# Side chains at an antibody interface with a DUF3253 protein

The target is a DUF3253 domain-containing protein, possibly just one domain of it: MSQLIEDTILVLLSQVRDGESISPNDVAKTIDRENWQRELPKIRAVIIGLARQEKLQVLRKGKPIEPEGFKGVYRVRLPVAE

The starting antibody Fv, with its heavy chain (HC) and light chain (LC) each numbered sequentially: VH: EVQLVESGGGLVKPGGSLKLSCTASGFTFSDYDMSWVRQTPEKRLEWVAFISHDGSETYYPDTVKGRFTISRDNAENTLYLQMSSLKSEDTAIYYCARSVLNVLMYWGLGTTLTVSS VL: DIQMTQSPSSLSASLGGRVTITCKASQDISNRLAWYQHKPGKGPRLLIHYAKTLHPGIPSRFSGSGSGRDYSFSISNLEPEDVATYYCLQFKSGYSFGAGTKLELK

The predicted pose of the binder on its target:
Amino acid sequence: MSQLIEDTILVLLSQVRDGESISPNDVAKTIDRENWQRELPKIRAVIIGLARQEKLQVLRKGKPIEPEGFKGVYRVRLPVAE
Amino acid sequence: EVQLVESGGGLVKPGGSLKLSCTASGFTFSDYDMSWVRQTPEKRLEWVAFISHDGSETYYPDTVKGRFTISRDNAENTLYLQMSSLKSEDTAIYYCARSVLNVLMYWGLGTTLTVSS
Amino acid sequence: DIQMTQSPSSLSASLGGRVTITCKASQDISNRLAWYQHKPGKGPRLLIHYAKTLHPGIPSRFSGSGSGRDYSFSISNLEPEDVATYYCLQFKSGYSFGAGTKLELK
């Protein structure tokens, strides 16, 4: 399951333009369209792990945030070079 | 560790039949769509079958449609390819591969089918 | 059916050098293109998907680019381990592979 979530995130992020983000709902619905809400806690855990490894960024209101302890609506993207 | 191990290859006469197996370990097999891809003696790669994660959809190219059947047993973590009416052109190394959103992400080591008189 | 024209069929290059391989699709594939490395006795290894996205664990000296029907794949700073056959794959409609490019070191 965590490997499927990770693979799905990578492929979905590859479909958008550089710097664009996806929502965890998009990931969840790709994995299980009918019962996607069940997947959200696992997806969040995988996303936090990937963000700690600097393999992606968590965004709130368009701005990168620390991966631990955030609440509310978020999106993810591949790290942008600066 | 993710592993895909194909088996069941061998030597078969034209017109014969053979069933290939691919055993999966190190991941949740029932989460992934699967394909069979073959490499011909000329080193060309050719997709030959697709099956969705739950087995509800299957697809084949015209070259094998009606002769090959892909199936899966999610309880046994095993993918199958039943081949019949085999031709010399079916001689190849057969790989199983898992995919997400049609990207073939991991492949097995292959098993060799030779179709010869 | 979508046909993929891959070139060159073979190439030879020096250690530390750079090579470029191309694939042209018979119609627009909207970046649904992957690049694979294949060595004898092993299964193909995914390097790049969606034309430019590096698969995890693949060195950054591998790169991909292109859009529409025209795609390129490059290896910089060539190493001995890069000796292999390389294939493109379109996954827009069914699966079609390029004919492959055999890379050798001088």
């Amino acid at each position: 399951m965590s490997q499927l979530i990770e693979d799905t995130i990578l492929v979905l992020l590859s479909q958008v333009r550089d710097g664009e983000s996806i929502s965890p709902n998009d990931v969840a619905k790709t994995i299980d369209r009918e019962n996607w809400q069940r997947e959200l806690p696992k997806i969040r855990a995988v996303i936090i792990g990937l963000a700690r490894q600097e393999k992606l960024q968590v965004l709130r209101k368009g701005k990168p945030i620390e991966p631990e302890g955030f609440k509310g609506v978020y999106r993810v993207r591949l790290p942008v070079a600066e | 560790e993710v592993q895909l191990v194909e088996s069941g290859g061998g030597l078969v006469k034209p017109g014969g039949s053979l069933k290939l197996s691919c055993t999966a370990s190190g991941f949740t097999f029932s989460d992934y769509d699967m394909s069979w891809v073959r490499q011909t003696p000329e080193k060309r790669l050719e997709w030959v079958a697709f099956i969705s994660h739950d087995g509800s959809e299957t697809y084949y190219p015209d070259t094998v449609k009606g002769r090959f059947t892909i199936s899966r047993d999610n309880a046994e973590n095993t993918l199958y390819l039943q081949m019949s009416s085999l031709k010399s052109e079916d001689t190849a190394i057969y790989y199983c591969a898992r995919s997400v959103l049609n990207v073939l992400m991991y492949w097995g080591l292959g098993t060799t089918l030779t179709v010869s008189s | 059916d979508i046909q993929m024209t891959q070139s060159p069929s073979s190439l030879s290059a020096s250690l530390g050098g750079r090579v470029t391989i191309t694939c042209k699709a018979s119609q627009d594939i909207s970046n649904r293109l992957a690049w694979y490395q294949h060595k004898p006795g092993k299964g193909p290894r995914l390097l790049i998907h969606y034309a430019k996205t590096l698969h995890p664990g693949i060195p950054s000296r591998f790169s991909g680019s292109g859009s529409g029907r025209d795609y390129s794949f490059s290896i910089s700073n060539l190493e001995p381990e890069d000796v292999a056959t390389y294939y493109c794959l379109q996954f827009k409609s069914g699966y079609s592979f390029g004919a492959g490019t055999k890379l050798e070191l001088k």

Nothing here is measured in a lab: the structures and the effect of every replacement are computed predictions.

Step 1. Would the LC His49 to Ile variant bind the target less well than the starting design? Result: Yes, it is predicted to bind less well. This framework histidine rests against target Val11. Isoleucine seems a natural neighbor for valine, but the variant has no reliable pose, so contacts cannot explain the loss. The starting design remains the incumbent, our best so far.

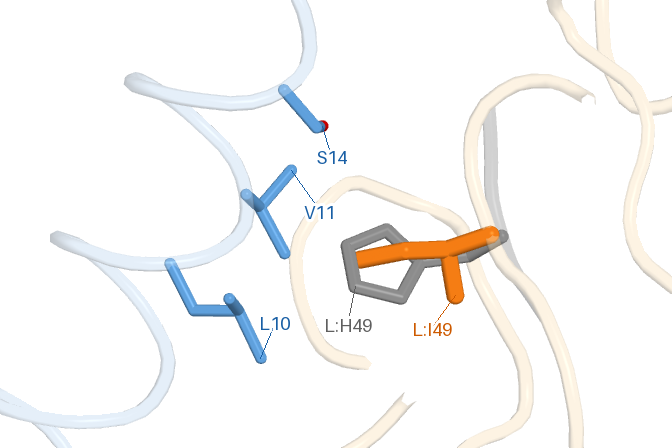
LC His49 to Ile, overlaid on the earlier pose near target Leu10, Val11 and Ser14, with the old side chain gray, the new one orange and target residues blue. These views use one predicted model apiece and draw its polar contacts as dashes; some don't hold up in repeat predictions, and the text doesn't count them.

Step 2. Gain, loss or no change from LC Tyr50 to Glu? Result: Essentially no predicted change. In CDR-L2, the tyrosine touches target Val11, Ser14 and Gln15 and hydrogen-bonds to Gln15. Glutamate keeps only the packing against Ser14 and Gln15, and HC Met105 also loses touch with target Val11. The ring appears dispensable here, but the incumbent stays.

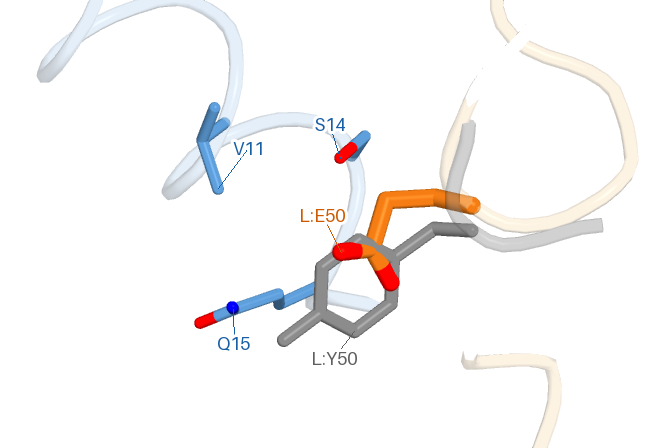
LC Tyr50 to Glu beside target Val11, Ser14 and Gln15.

Step 3. Would HC Leu101 to Met, LC Lys52 to Arg and LC Thr53 to Ser together be a gain or a loss for binding? Result: A predicted gain. In CDR-H3, methionine covers the same patch as leucine: target Val11, Leu12 and Thr30. Arginine keeps lysine's salt bridge to target Asp18 and adds a hydrogen bond to the backbone of target Val16, as its several donor groups allow. Serine only grazes target Ser14, where threonine made firmer contact. The credit cannot be divided, and all three enter the incumbent.

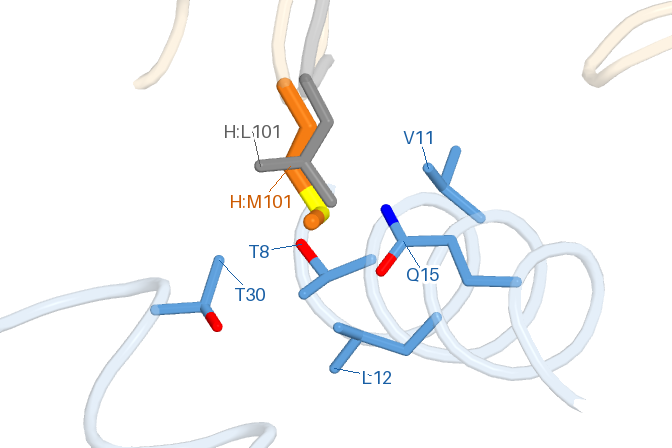
HC Leu101 to Met among target Thr8, Val11, Leu12, Gln15 and Thr30.

Step 4. Would HC Val103 to Leu likely compromise the binder's hold on the target? Result: Unlikely; the hold is predicted to tighten. Oddly, leucine has less contact with target Val11 than valine did, while LC Ser53 gains a hydrogen bond to target Ser14. The benefit may be indirect, through how CDR-H3 settles against the light chain. The leucine is carried forward.

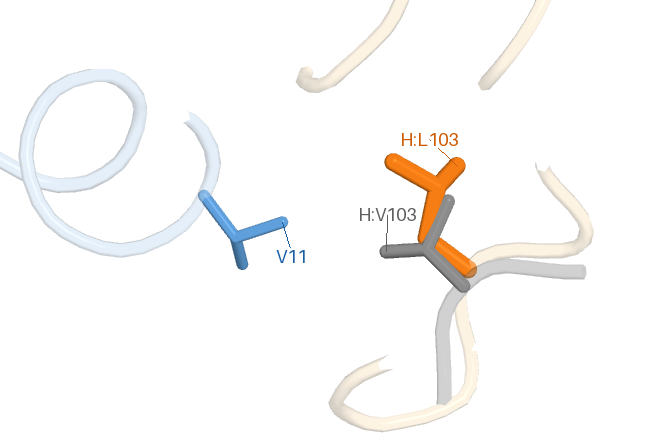
HC Val103 to Leu near target Val11.

Step 5. Would the HC Tyr32 to Phe variant bind less well than the incumbent? Result: Yes, predicted binding weakens. This CDR-H1 tyrosine lies against target Leu4 and hydrogen-bonds to target Asp7 and the backbone of Gln3 and Leu4. Phenylalanine still touches Gln3 and Leu4 but makes none of those bonds. The two differ only by a hydroxyl, so that group probably matters. Tyrosine stays.

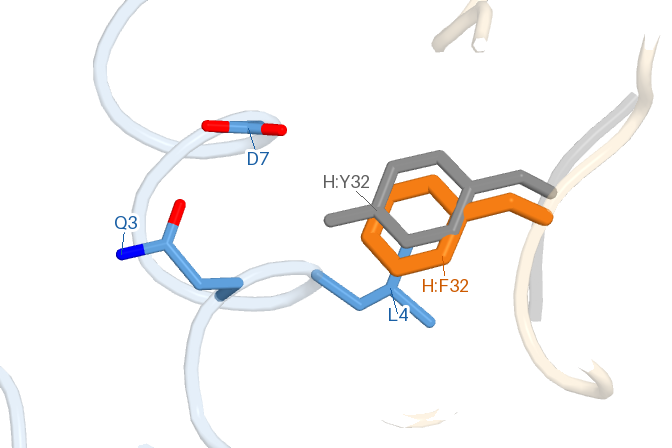
HC Tyr32 to Phe beside target Gln3, Leu4 and Asp7.

Step 6. Gain, loss or no change from HC Tyr32 to Asn? Result: A large predicted loss, and the incumbent stands. No dependable pose emerges. Asparagine can form hydrogen bonds, but it is probably too short to reach target Asp7 as tyrosine does, and it has no ring to cover target Leu4.

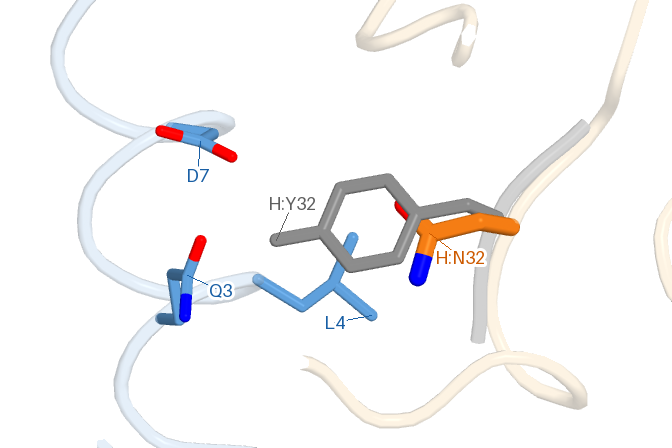
HC Tyr32 to Asn, overlaid on the earlier pose near target Gln3, Leu4 and Asp7.

Step 7. Would combining HC Tyr32 to Phe, HC Leu103 to Ile and LC Tyr50 to Phe be a gain or a loss? Result: A large predicted loss. HC Ile103 packs against target Val11, and HC Val100 picks up target Leu4. However, both phenylalanines forfeit their tyrosines' hydrogen bonds, and LC His49 and Ser53 lose theirs to target Ser14. The drop exceeds that of HC Phe32 alone, suggesting that one or both other replacements add to the cost. None is kept.

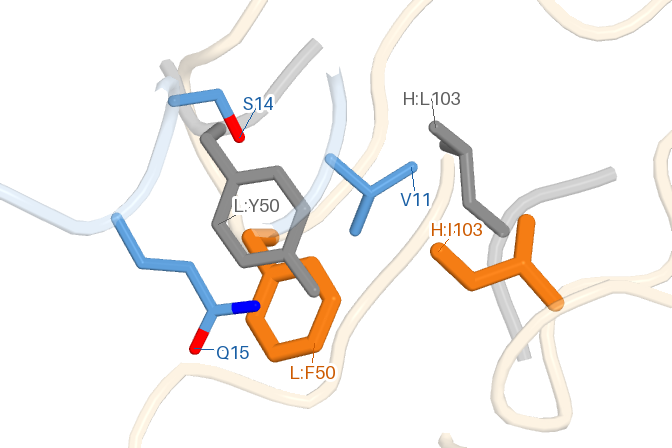
LC Tyr50 to Phe and HC Leu103 to Ile near target Val11, Ser14 and Gln15.

Step 8. Would HC Asp31 to Leu likely compromise the hold? Result: Yes, the modelled hold loosens. In the incumbent, this CDR-H1 aspartate touches target Leu4 and hydrogen-bonds to the backbone of target Met1. Leucine contacts both residues, but its hydrocarbon side chain cannot make that bond, and the added packing apparently does not compensate. Aspartate stays.

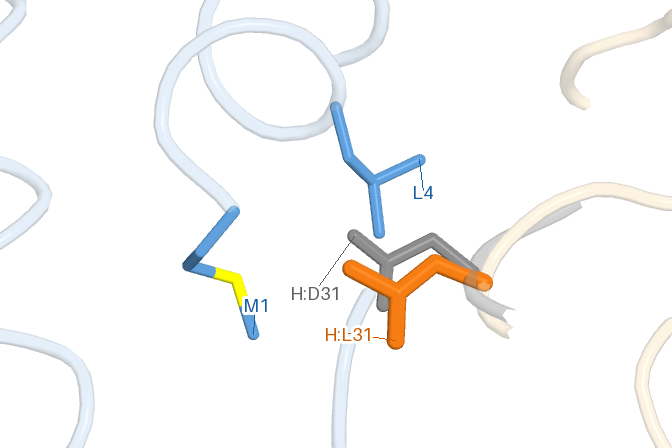
HC Asp31 to Leu beside target Met1 and Leu4.

Step 9. Would the LC Tyr50 to Ser variant bind less well than the incumbent? Result: Yes, weaker binding is expected, so it is set aside. Serine reaches only target Ser14, giving up Val11 and Gln15. LC His49 and Pro56 also lose target Leu10, and LC His49 loses its bond to target Ser14. Since glutamate was tolerated, reaching Gln15 may matter more than having a ring.

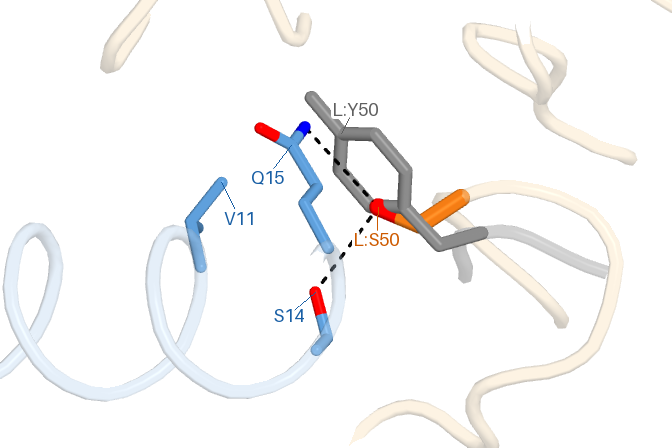
LC Tyr50 to Ser near target Val11, Ser14 and Gln15.

Step 10. Gain, loss or no change from HC Asp31 to Gln? Result: A predicted loss. Glutamine still meets target Leu4, but the bond to the target Met1 backbone disappears. Polarity alone seems insufficient; aspartate's shorter reach or negative charge may suit the start of the target chain better. The incumbent is unchanged.

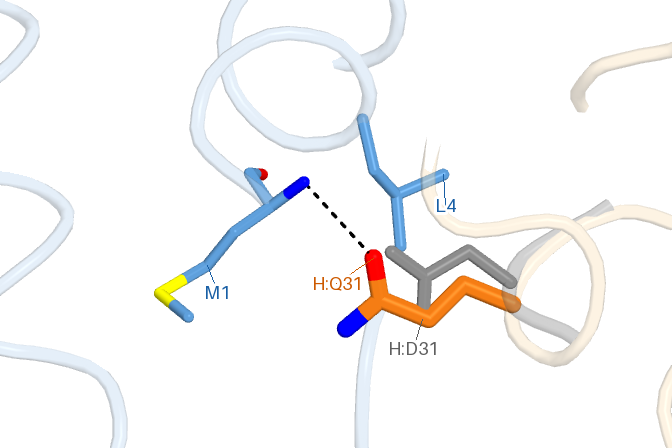
HC Asp31 to Gln beside target Met1 and Leu4.

Step 11. Would HC Asp31 to Gly be a gain or a loss? Result: A computed loss, so aspartate stays. With no side chain, glycine hardly meets target Leu4. HC Thr28 takes over the bond to the target Met1 backbone, but three other contacts go: HC Arg98 with target Gln3, HC Val100 with target Asp7, and LC Ser53 with target Ser14. The aspartate may help position the wider interface.

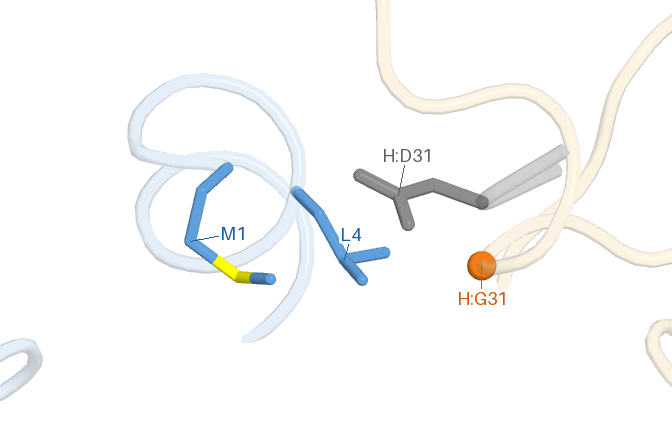
HC Asp31 to Gly near target Met1 and Leu4.

Step 12. Would HC Tyr32 to Glu, LC Tyr50 to Ser and LC His55 to Tyr together likely compromise the hold? Result: Yes, the predicted hold is far weaker, and all three are dropped. There is no trustworthy pose. HC Glu32 could put a negative charge near target Asp7, LC Ser50 was already unfavorable alone, and LC Tyr55 enlarges a residue that only brushed target Leu10. Their shares of the loss are unknown.

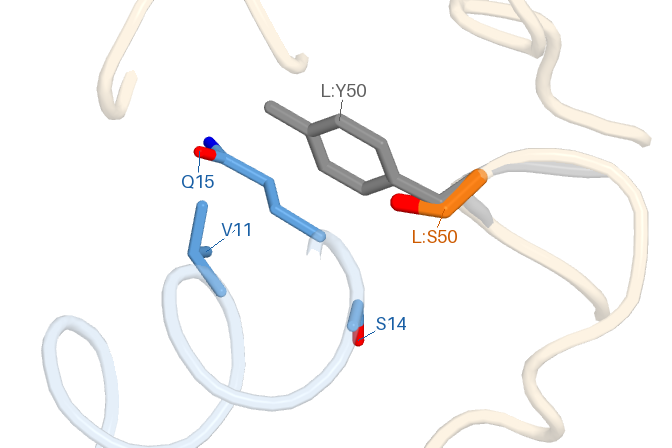
LC Tyr50 to Ser, overlaid on the earlier pose near target Val11, Ser14 and Gln15.

Step 13. Would the LC Tyr50 to Lys variant bind less well than the incumbent? Result: Yes, it is predicted to bind far less well and is not kept. No convincing pose replaces the tyrosine's contacts with target Val11, Ser14 and Gln15. Lysine has length, so its positive charge is the likelier problem, perhaps because target Arg17 and LC Arg52 lie nearby.

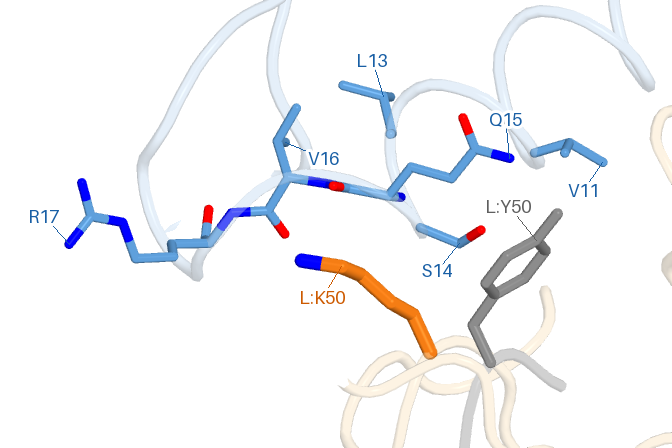
LC Tyr50 to Lys with target Val11, Ser14, Gln15 and Arg17.

Step 14. Gain, loss or no change from LC Pro56 to Tyr? Result: A predicted loss. Proline, at the end of CDR-L2, touches only target Leu10. Tyrosine keeps that contact, adds target Glu6 and Lys55, and hydrogen-bonds to Glu6, while LC His49 loses target Leu10. The added contacts do not explain the result; proline's rigidity may be what counts. Proline stays.

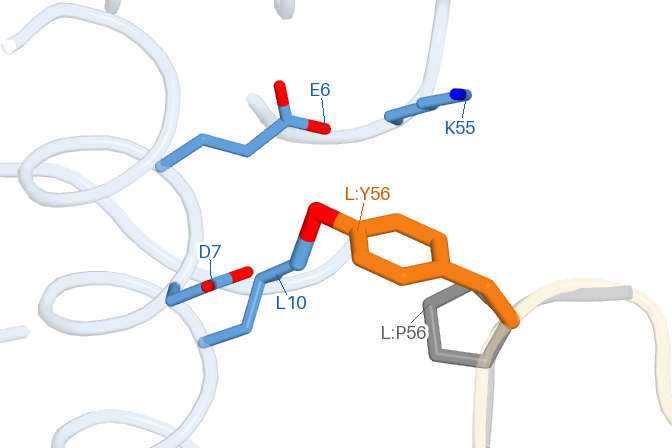
LC Pro56 to Tyr among target Glu6, Asp7, Leu10 and Lys55.

Step 15. Would HC Arg98 to Leu be a gain or a loss? Result: A large predicted loss, and arginine is retained. At the base of CDR-H3, it forms a salt bridge with target Asp7 and a hydrogen bond to target Gln3. Leucine can supply neither, and the variant has no settled pose. This charge pair probably anchors the heavy chain on the target helix.

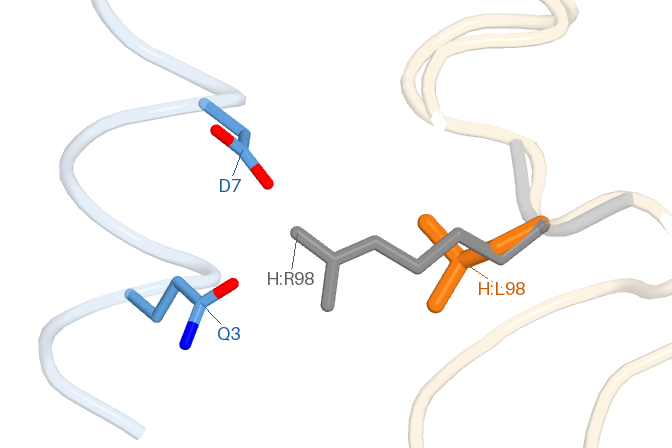
HC Arg98 to Leu, overlaid on the earlier pose near target Gln3 and Asp7.

Step 16. Would HC Glu57 to Arg with LC Tyr50 to Glu likely compromise the hold? Result: Unlikely; a tighter hold is predicted, and both join the incumbent. HC position 57, in CDR-H2, has no consistent target contact with either side chain. LC Glu50 again keeps target Ser14 and Gln15 but gives up Val11 and the hydrogen bond. LC His49 shifts from target Leu10 and Ser14 to Val11, and LC Pro56 loses target Leu10. These contacts do not explain the gain. Glutamate alone was neutral in an earlier design, so neither replacement can be singled out.

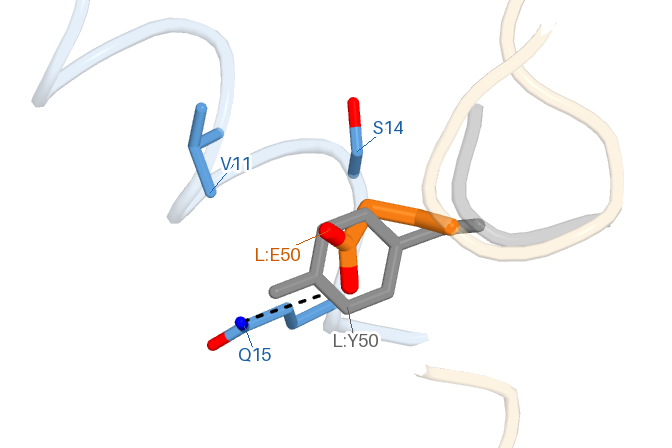
LC Tyr50 to Glu with target Val11, Ser14 and Gln15.

Step 17. Would the LC His49 to Ile variant bind less well than the present incumbent? Result: No, it is predicted to bind better and becomes the incumbent. Histidine touched target Val11, whereas isoleucine settles against target Leu10, a good hydrophobic match. LC Pro56 regains Leu10, and LC Ser53 packs against target Ser14. The same replacement lost in step 1, so its value appears to depend on the surroundings, possibly including the smaller neighbor now at LC position 50.

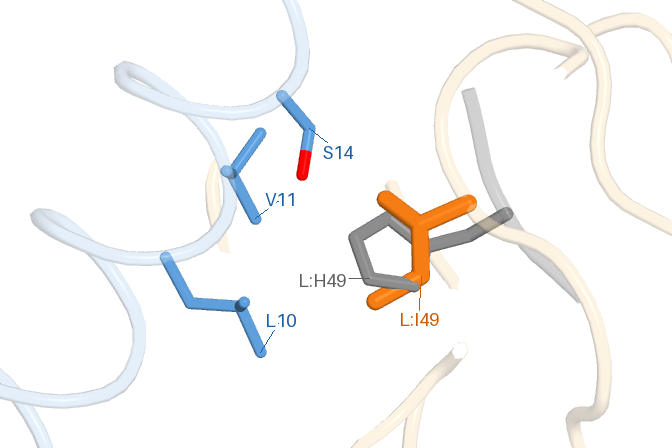
LC His49 to Ile beside target Leu10, Val11 and Ser14.

Step 18. Gain, loss or no change from HC Arg98 to Leu, HC Val100 to Thr and LC Glu50 to Asp together? Result: A large predicted loss, with no reliable pose, and none is kept. Removing the arginine's salt bridge to target Asp7 could suffice, as step 15 suggests. Threonine adds polarity where valine meets target Asp7 and Thr8, and aspartate shortens the reach toward target Ser14 and Gln15, but neither is tested alone.

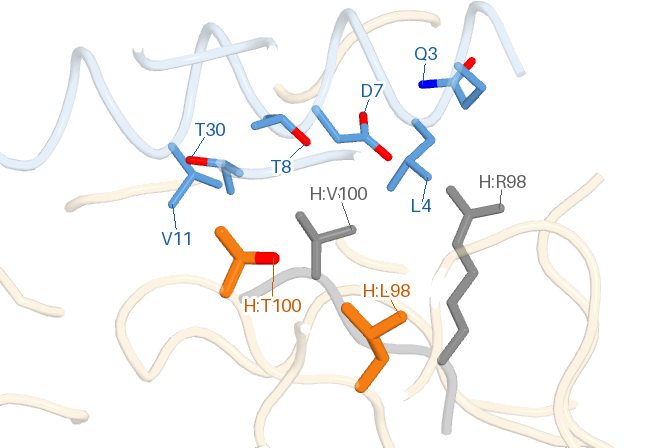
HC Val100 to Thr and HC Arg98 to Leu near target Gln3, Leu4, Asp7 and Thr8.

The best design overall comes from step 17. It carries HC Arg57, Met101 and Leu103 with LC Ile49, Glu50, Arg52 and Ser53, and is predicted to bind far better than the start, though confidence in its modelled interface is moderate.

Its sequence is: VH: EVQLVESGGGLVKPGGSLKLSCTASGFTFSDYDMSWVRQTPEKRLEWVAFISHDGSRTYYPDTVKGRFTISRDNAENTLYLQMSSLKSEDTAIYYCARSVMNLLMYWGLGTTLTVSS VL: DIQMTQSPSSLSASLGGRVTITCKASQDISNRLAWYQHKPGKGPRLLIIEARSLHPGIPSRFSGSGSGRDYSFSISNLEPEDVATYYCLQFKSGYSFGAGTKLELK

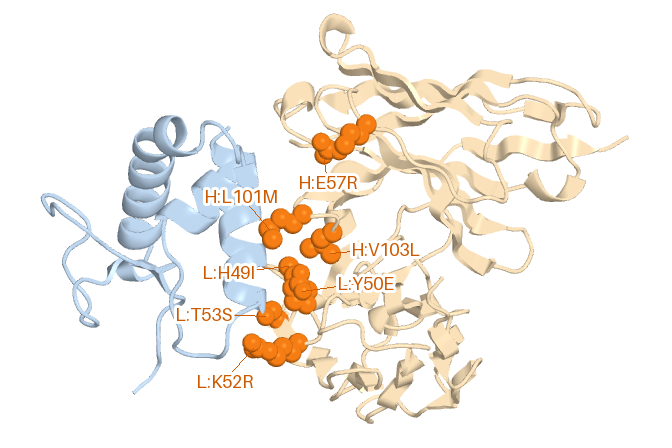
The whole final complex, with the target pale blue, the binder pale orange and side chains that differ from the start as orange spheres.

So what does this target want? The predictions favor a binder that follows its first helix, with precise polar contacts at the start: HC Arg98 for target Asp7 and Gln3, HC Tyr32 with both ring and hydroxyl for target Leu4 and Asp7, and HC Asp31 for the target Met1 backbone. Every replacement tried at these positions lowers predicted binding.

Along the helix, they favor nonpolar side chains: HC Val100 and Met105 alongside target Asp7, HC Met101 over target Val11, Leu12 and Thr30, and LC Pro56 and, in the final setting, LC Ile49 on target Leu10. HC Leu103 seems to help indirectly. At the far end, LC position 50 accepts glutamate or tyrosine against target Ser14 and Gln15, while LC Arg52, adopted as part of a group, pairs with target Asp18 and the Val16 backbone.

The predictions argue against lysine or serine at LC position 50, tyrosine at LC position 56, and trading the heavy chain's polar anchors for extra packing.